# Fitting a two-helix minibinder to the loops of CopC

How does a pair of helices grip a surface made largely of loops? This site on the copper resistance protein CopC, from Alphaproteobacteria, mixes nonpolar patches with charged side chains and exposed backbone. A binder has to cover the greasy parts without depriving the polar ones of partners. Every structure and binding effect described here is computed, not measured.

Target sequence: MSSRRFLSLIGAAGALLLVATQADAHARVVATTPAASATVTSTRAIAVTFSDRVAPAFSGLDLVTATGARIGVTSSVSEDGKTISGRTAGALAAGSYTVNWRAASNDGHRMTGTFAFTVR

Starting binder, 69 residues: SEKERKLLIARTRFAILFGILMYLIAERKKAKAKGPKAAKEIKILEKKMKIAKTGQKALFAYMEKLEAQ

Each design is compared with the parent sequence, meaning the best one so far. Substitutions are always in the binder, and the residues they touch belong to the target.

## The rim of the interface

In helix 1, A15 grazes target N106, while E67 in helix 2 has no lasting contact. Would A15→L/E67→K make the binder worse or better at binding?

Prediction: Worse. The model cannot place this design on the target with confidence. Leucine may be too bulky so near N106, although the charge reversal could also contribute.

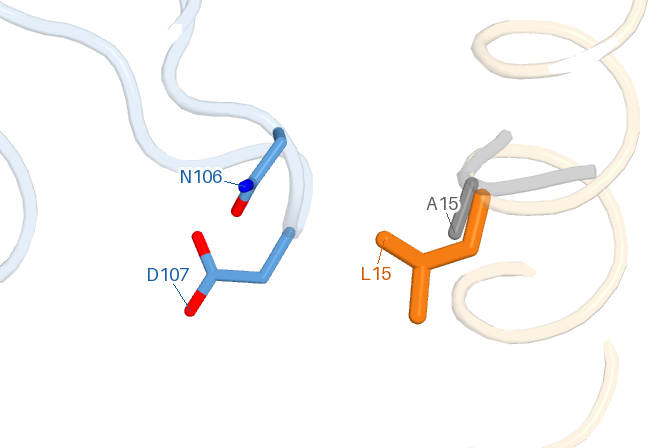
A15→L beside target N106 and D107, with the old side chain gray, the new one orange and target residues blue. These views use one predicted model apiece and draw its polar contacts as dashes; some don't hold up in repeat predictions, and the text doesn't count them.

L21 makes no consistent contact, and E64 only brushes target R110. How does predicted affinity change with L21→F/E64→D?

Prediction: It rises, and both substitutions enter the parent sequence. F21 rests against target P56, which binder M22 lets go, and D64 forms a salt bridge with R110. Aromatic rings stack well on proline, and the shorter acid may hold its charge in a better place, so either could explain the gain.

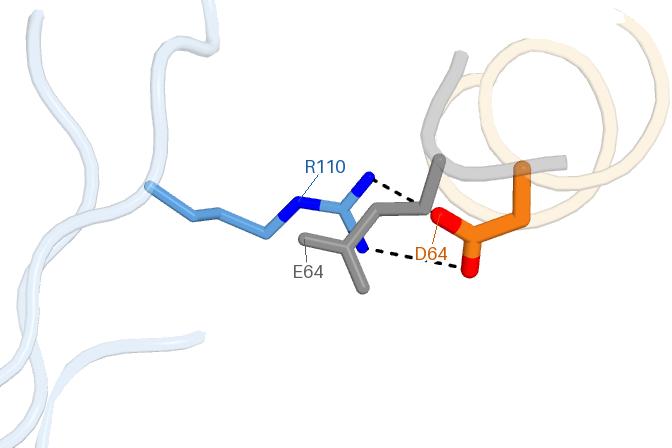
E64→D near target R110, with the old binder laid onto the new pose.

## The middle of the interface

F14 covers target A55 and N106 through G108, while F60 meets target A57, F58, A104, G108 and R110. What is the expected affinity change for F14→N/F60→W?

Prediction: A large decrease, with no reliable bound structure. Asparagine gives up a broad nonpolar face, and tryptophan may not fit where phenylalanine does.

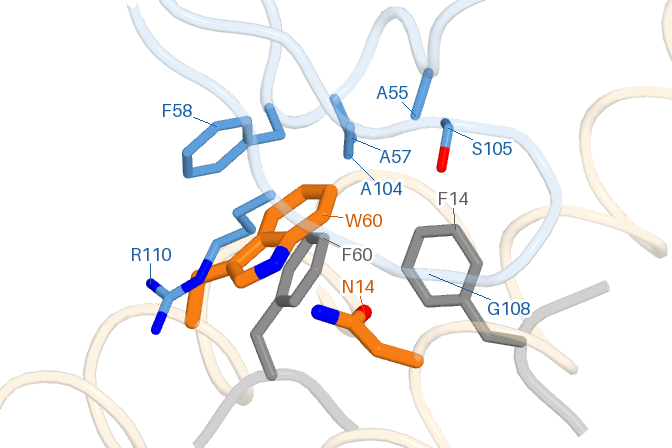
F14→N/F60→W among target A55, F58, A104, G108 and R110.

A15 lies at the edge of target N106, and K53 leans on target A57. Is A15→G/K53→F a stronger binder, a weaker one or unchanged?

Prediction: A much stronger binder, which becomes the parent sequence. F53 reaches both A57 and F58, while G15 still just skims N106. Binder M22 and I25 settle onto target P56, and binder Q56 moves from A57 to F58. The ring plausibly buries this nonpolar patch better than lysine, and glycine may allow a closer approach, but their shares cannot be separated.

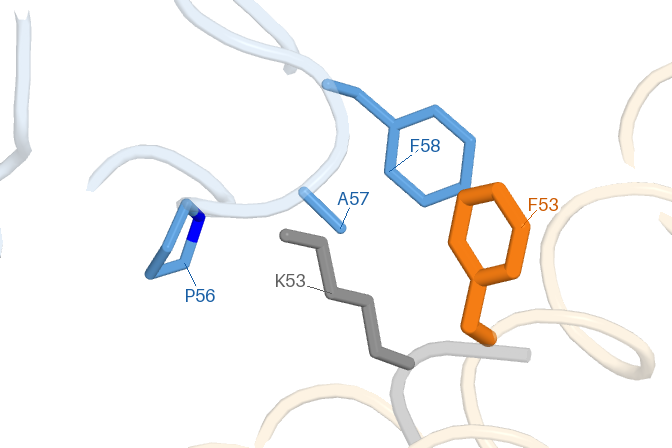
K53→F beside target P56, A57 and F58.

G15 sits next to target N106, and F60 now lies against target F58, G108 and R110. Would G15→Y/F60→Q weaken binding or strengthen it?

Prediction: Binding is far weaker, and the binder's placement is uncertain. Tyrosine probably crowds N106, while glutamine puts a polar amide where a ring covers the target.

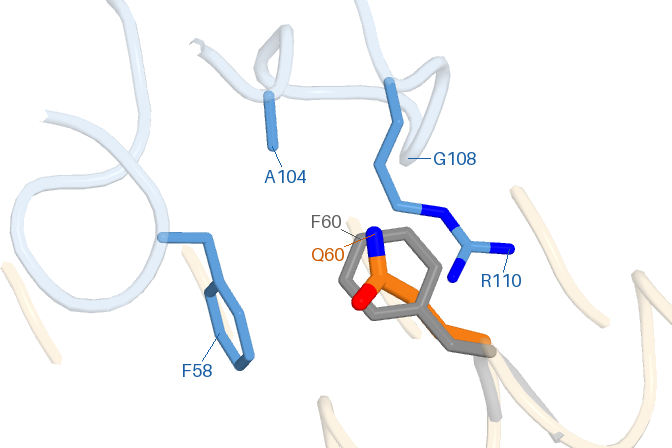
F60→Q near target F58, A104, G108 and R110, with the variant laid onto the earlier design's pose.

K57 and F60 both touch target F58, and F60 also reaches G108 and R110. What does K57→F/F60→Y do to predicted affinity?

Prediction: It falls sharply. F57 keeps the F58 contact, and Y60 hydrogen bonds to R110 but leaves G108. The added hydroxyl may push the ring out of position, though F57 could share the blame.

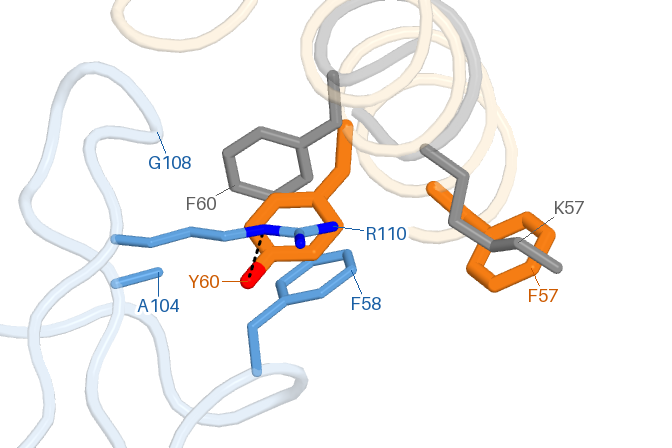
K57→F/F60→Y beside target F58, A104, G108 and R110.

R11 lies along target D107 and H109 and hydrogen bonds to the G108 backbone, which F60 also contacts. What affinity change is expected from R11→F/F60→G?

Prediction: A steep decrease, and no dependable complex emerges. Phenylalanine cannot donate arginine's hydrogen bond, and glycine presumably leaves a hole at position 60.

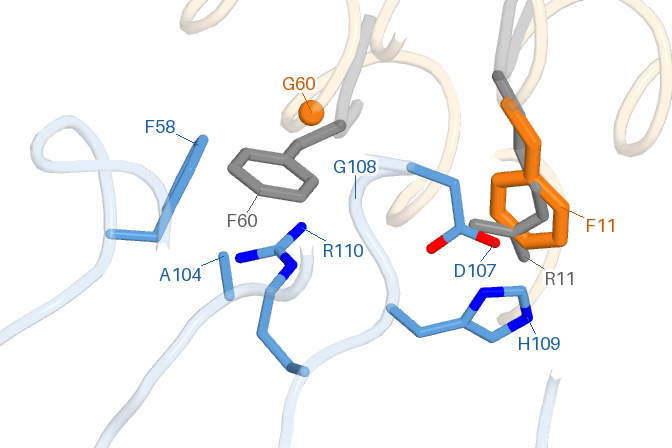
R11→F/F60→G around target F58, D107, G108, H109 and R110.

## Around target P56, F58 and R110

F18 covers target R53, V54, A55 and N106, and I25 touches target P56. Does F18→L/I25→V count as stronger, weaker or no change?

Prediction: No real change, so the parent sequence stays. L18 reaches the same residues, V25 loses P56, and the backbone of binder G15 gains a hydrogen bond to target R53. Position 18 seems not to need a ring, although opposing effects could be cancelling.

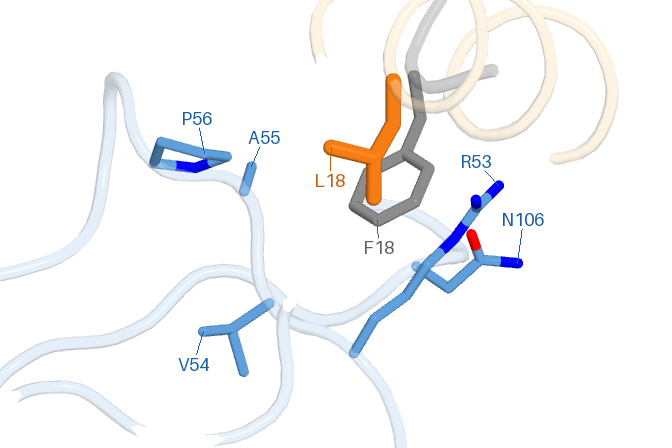
F18→L against target R53, V54, A55, P56 and N106.

Binder Q56 rests against target F58. Would Q56→F make binding worse or better?

Prediction: Much worse. The new ring still touches F58, and the contacts do not explain the loss. An aromatic neighbour is evidently no guarantee that another ring will help.

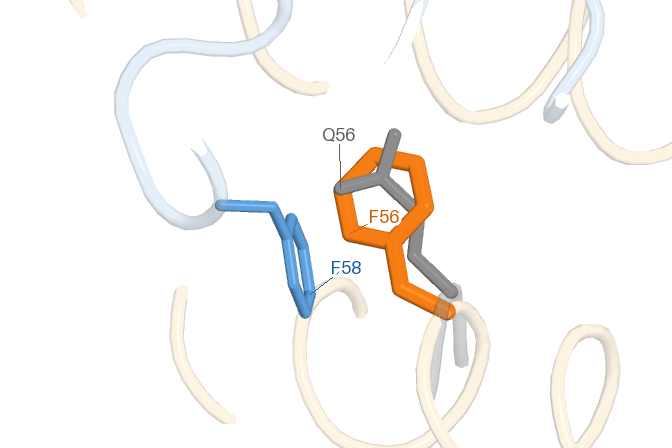
Q56→F beside target F58.

F14 lies over target N106, D107 and G108, and F60 spans target F58, G108 and R110. How does predicted affinity respond to F14→L/F60→I?

Prediction: It drops steeply, leaving the binding arrangement in doubt. Both replacements are hydrophobic, which suggests that at least one of these positions also needs the size or flatness of a ring.

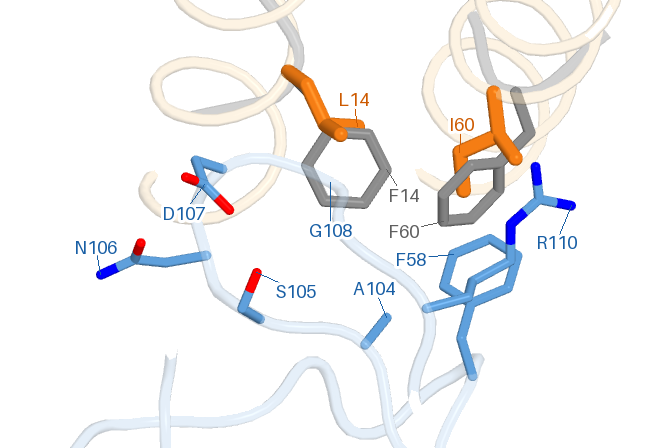
F14→L/F60→I near target F58, N106, D107, G108 and R110, with the variant laid onto the earlier design's pose.

With F60 touching target F58, G108 and R110, what affinity change is expected for F60→L alone?

Prediction: A large decrease. L60 touches the same residues, but binder F53 slips off F58 and binder I25 leaves P56. This design isolates position 60, and suggests that the shape of phenylalanine seats the surrounding interface in a way leucine cannot.

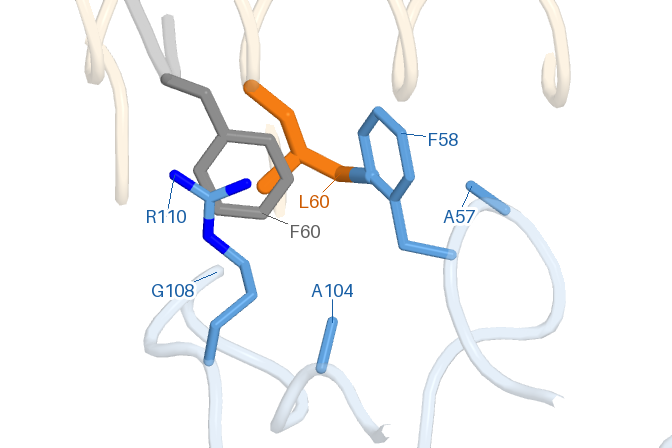
F60→L among target A57, F58, A104, G108 and R110.

D64 holds a salt bridge with target R110. Where does D64→P belong: stronger, weaker or unchanged?

Prediction: A weaker binder. Proline touches R110 but cannot pair with its charge, and it may also strain helix 2.

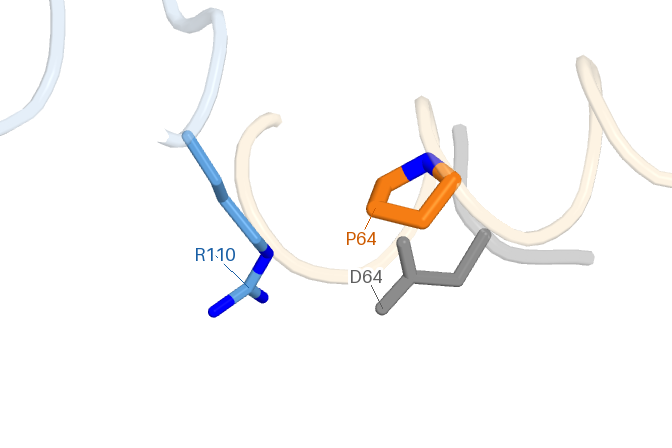
D64→P beside target R110.

R11 contacts target D107, G108 and H109, next to where F60 meets F58, G108 and R110. Would R11→Y/F60→L hurt binding or help it?

Prediction: It hurts greatly, and the binder shifts on the target. Y11 touches G108 and H109 without the hydrogen bond, and L60 loses G108. Since F60→L is costly alone, tyrosine's own effect is unclear.

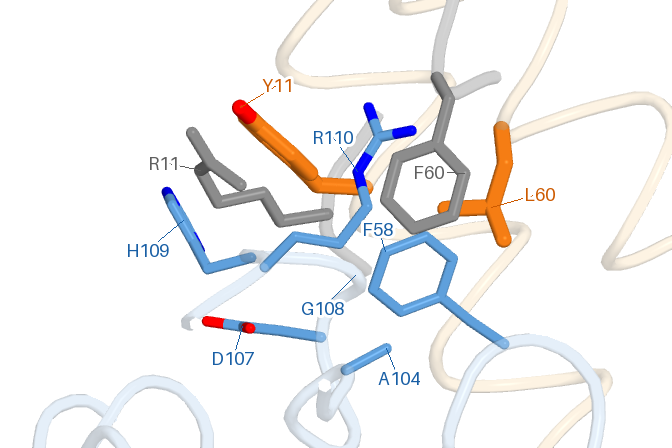
R11→Y/F60→L around target F58, D107, G108, H109 and R110.

## Along helix 1 and the polar edges

F18 sits against target R53, V54, A55 and N106. What happens to predicted affinity with F18→M?

Prediction: It rises, and M18 joins the parent sequence. Methionine keeps the same partners, binder G15 gains a backbone-to-backbone hydrogen bond with N106, and binder M22 reaches R53. Binder R11 loses its bond to G108 but now bonds to H109 and the D107 backbone. A slimmer, flexible side chain probably lets helix 1 settle closer to the loops.

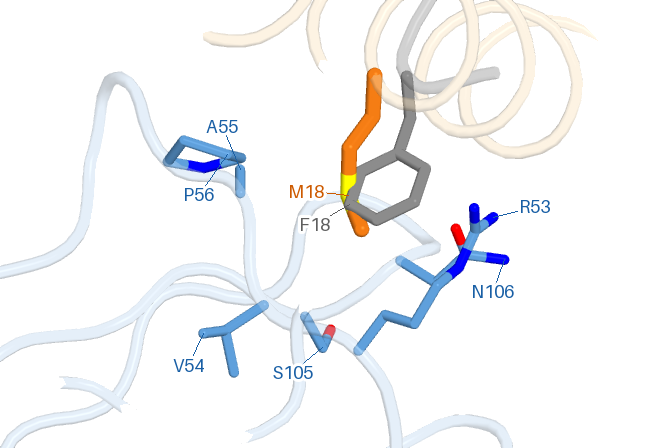
F18→M against target R53, V54, A55 and N106.

I25 touches target P56, and D64 pairs with target R110. What is the expected affinity change for I25→L/D64→W?

Prediction: A large decrease. Neither new residue keeps a steady hold on the target. The lost salt bridge is the likelier cause, since the earlier design containing I25→V gives up P56 at no net cost.

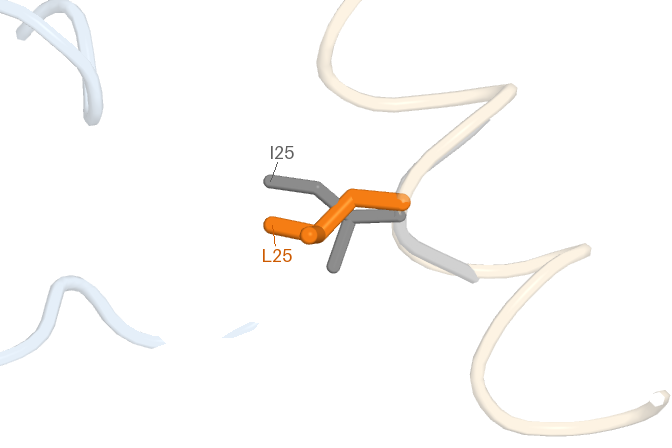
I25→L with the old binder laid onto the new pose, and no target residue close enough to be drawn.

F21 covers target P56 and A57, while binder Q56 touches target F58. Is F21→L/Q56→L stronger, weaker or the same?

Prediction: A much weaker binder, with no trustworthy placement. L21 may fall short of P56, as it does in the starting design, and position 56 may again be rejecting a hydrophobic replacement.

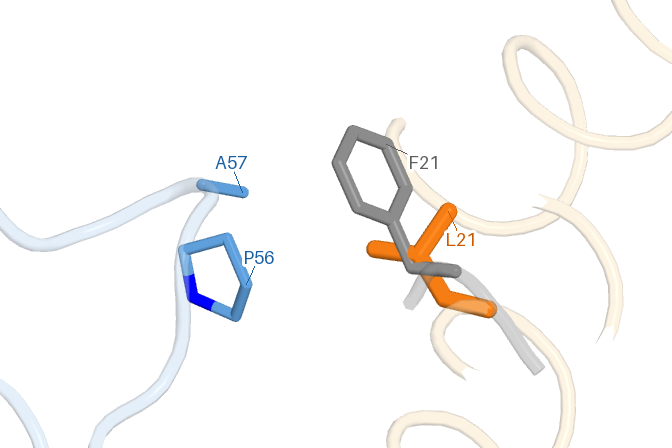
F21→L beside target P56 and A57.

R11 hydrogen bonds to target H109 and the D107 backbone, and D64 pairs with target R110. Would R11→K/D64→S leave binding worse or better?

Prediction: Worse. K11 touches D107 without those hydrogen bonds, and S64 only grazes R110. Lysine keeps the charge but lacks arginine's broad spread of donors, and serine is neutral, so both may contribute.

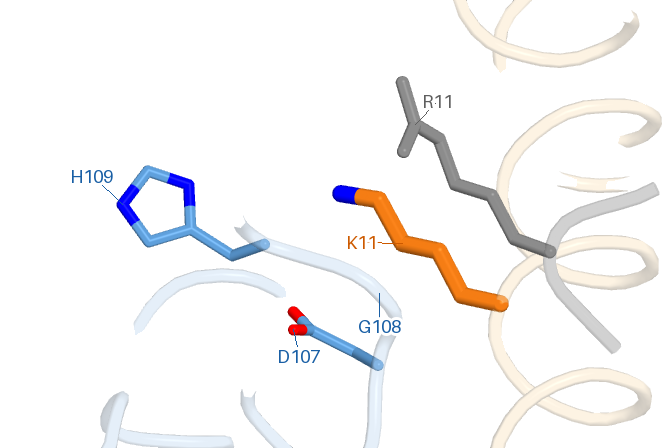
R11→K near target D107, G108 and H109.

F14 rests on target A55 and G108. How does F14→Q alter predicted affinity?

Prediction: It falls sharply. Glutamine makes only glancing contact with A55 and S105 through G108, and the hydrogen bonds from binder R11 to H109 and binder G15 to N106 disappear. The ring appears to steady the polar contacts around it.

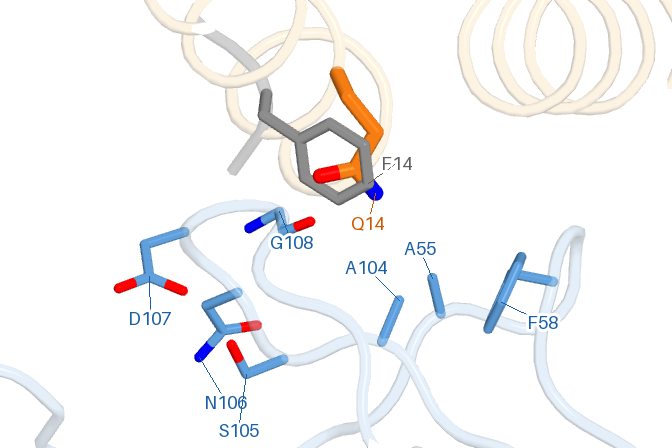
F14→Q near target A55 and S105 through G108.

## The interface as a whole

The best design carries A15→G/F18→M/L21→F/K53→F/E64→D. It is predicted to bind far better than the starting design, and its interface is modelled with confidence.

Final sequence: SEKERKLLIARTRFGILMGIFMYLIAERKKAKAKGPKAAKEIKILEKKMKIAFTGQKALFAYMDKLEAQ

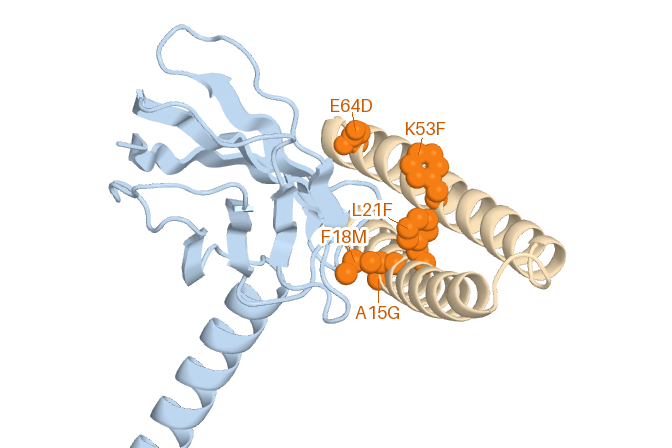
The final complex, with the target pale blue, the binder pale orange and side chains that differ from the start as orange spheres.

What does this target want from a binder? The predictions favor phenylalanine at binder positions 14 and 60, both meeting target G108, with F60 also covering F58 and R110. Single substitutions support each. They also favor flexible methionine at 18 and, on evidence from paired substitutions, glycine at 15 beside N106 and rings at 21 and 53 over the target's P56 to F58 patch.

At the edges, the predictions favor aspartate at 64 to pair with R110, glutamine at 56 and, less certainly, arginine at 11 for D107 and H109. They argue against bulk at 15, hydrophobic replacements at 56, losing the acid at 64, and exchanging either central phenylalanine, even for another nonpolar side chain.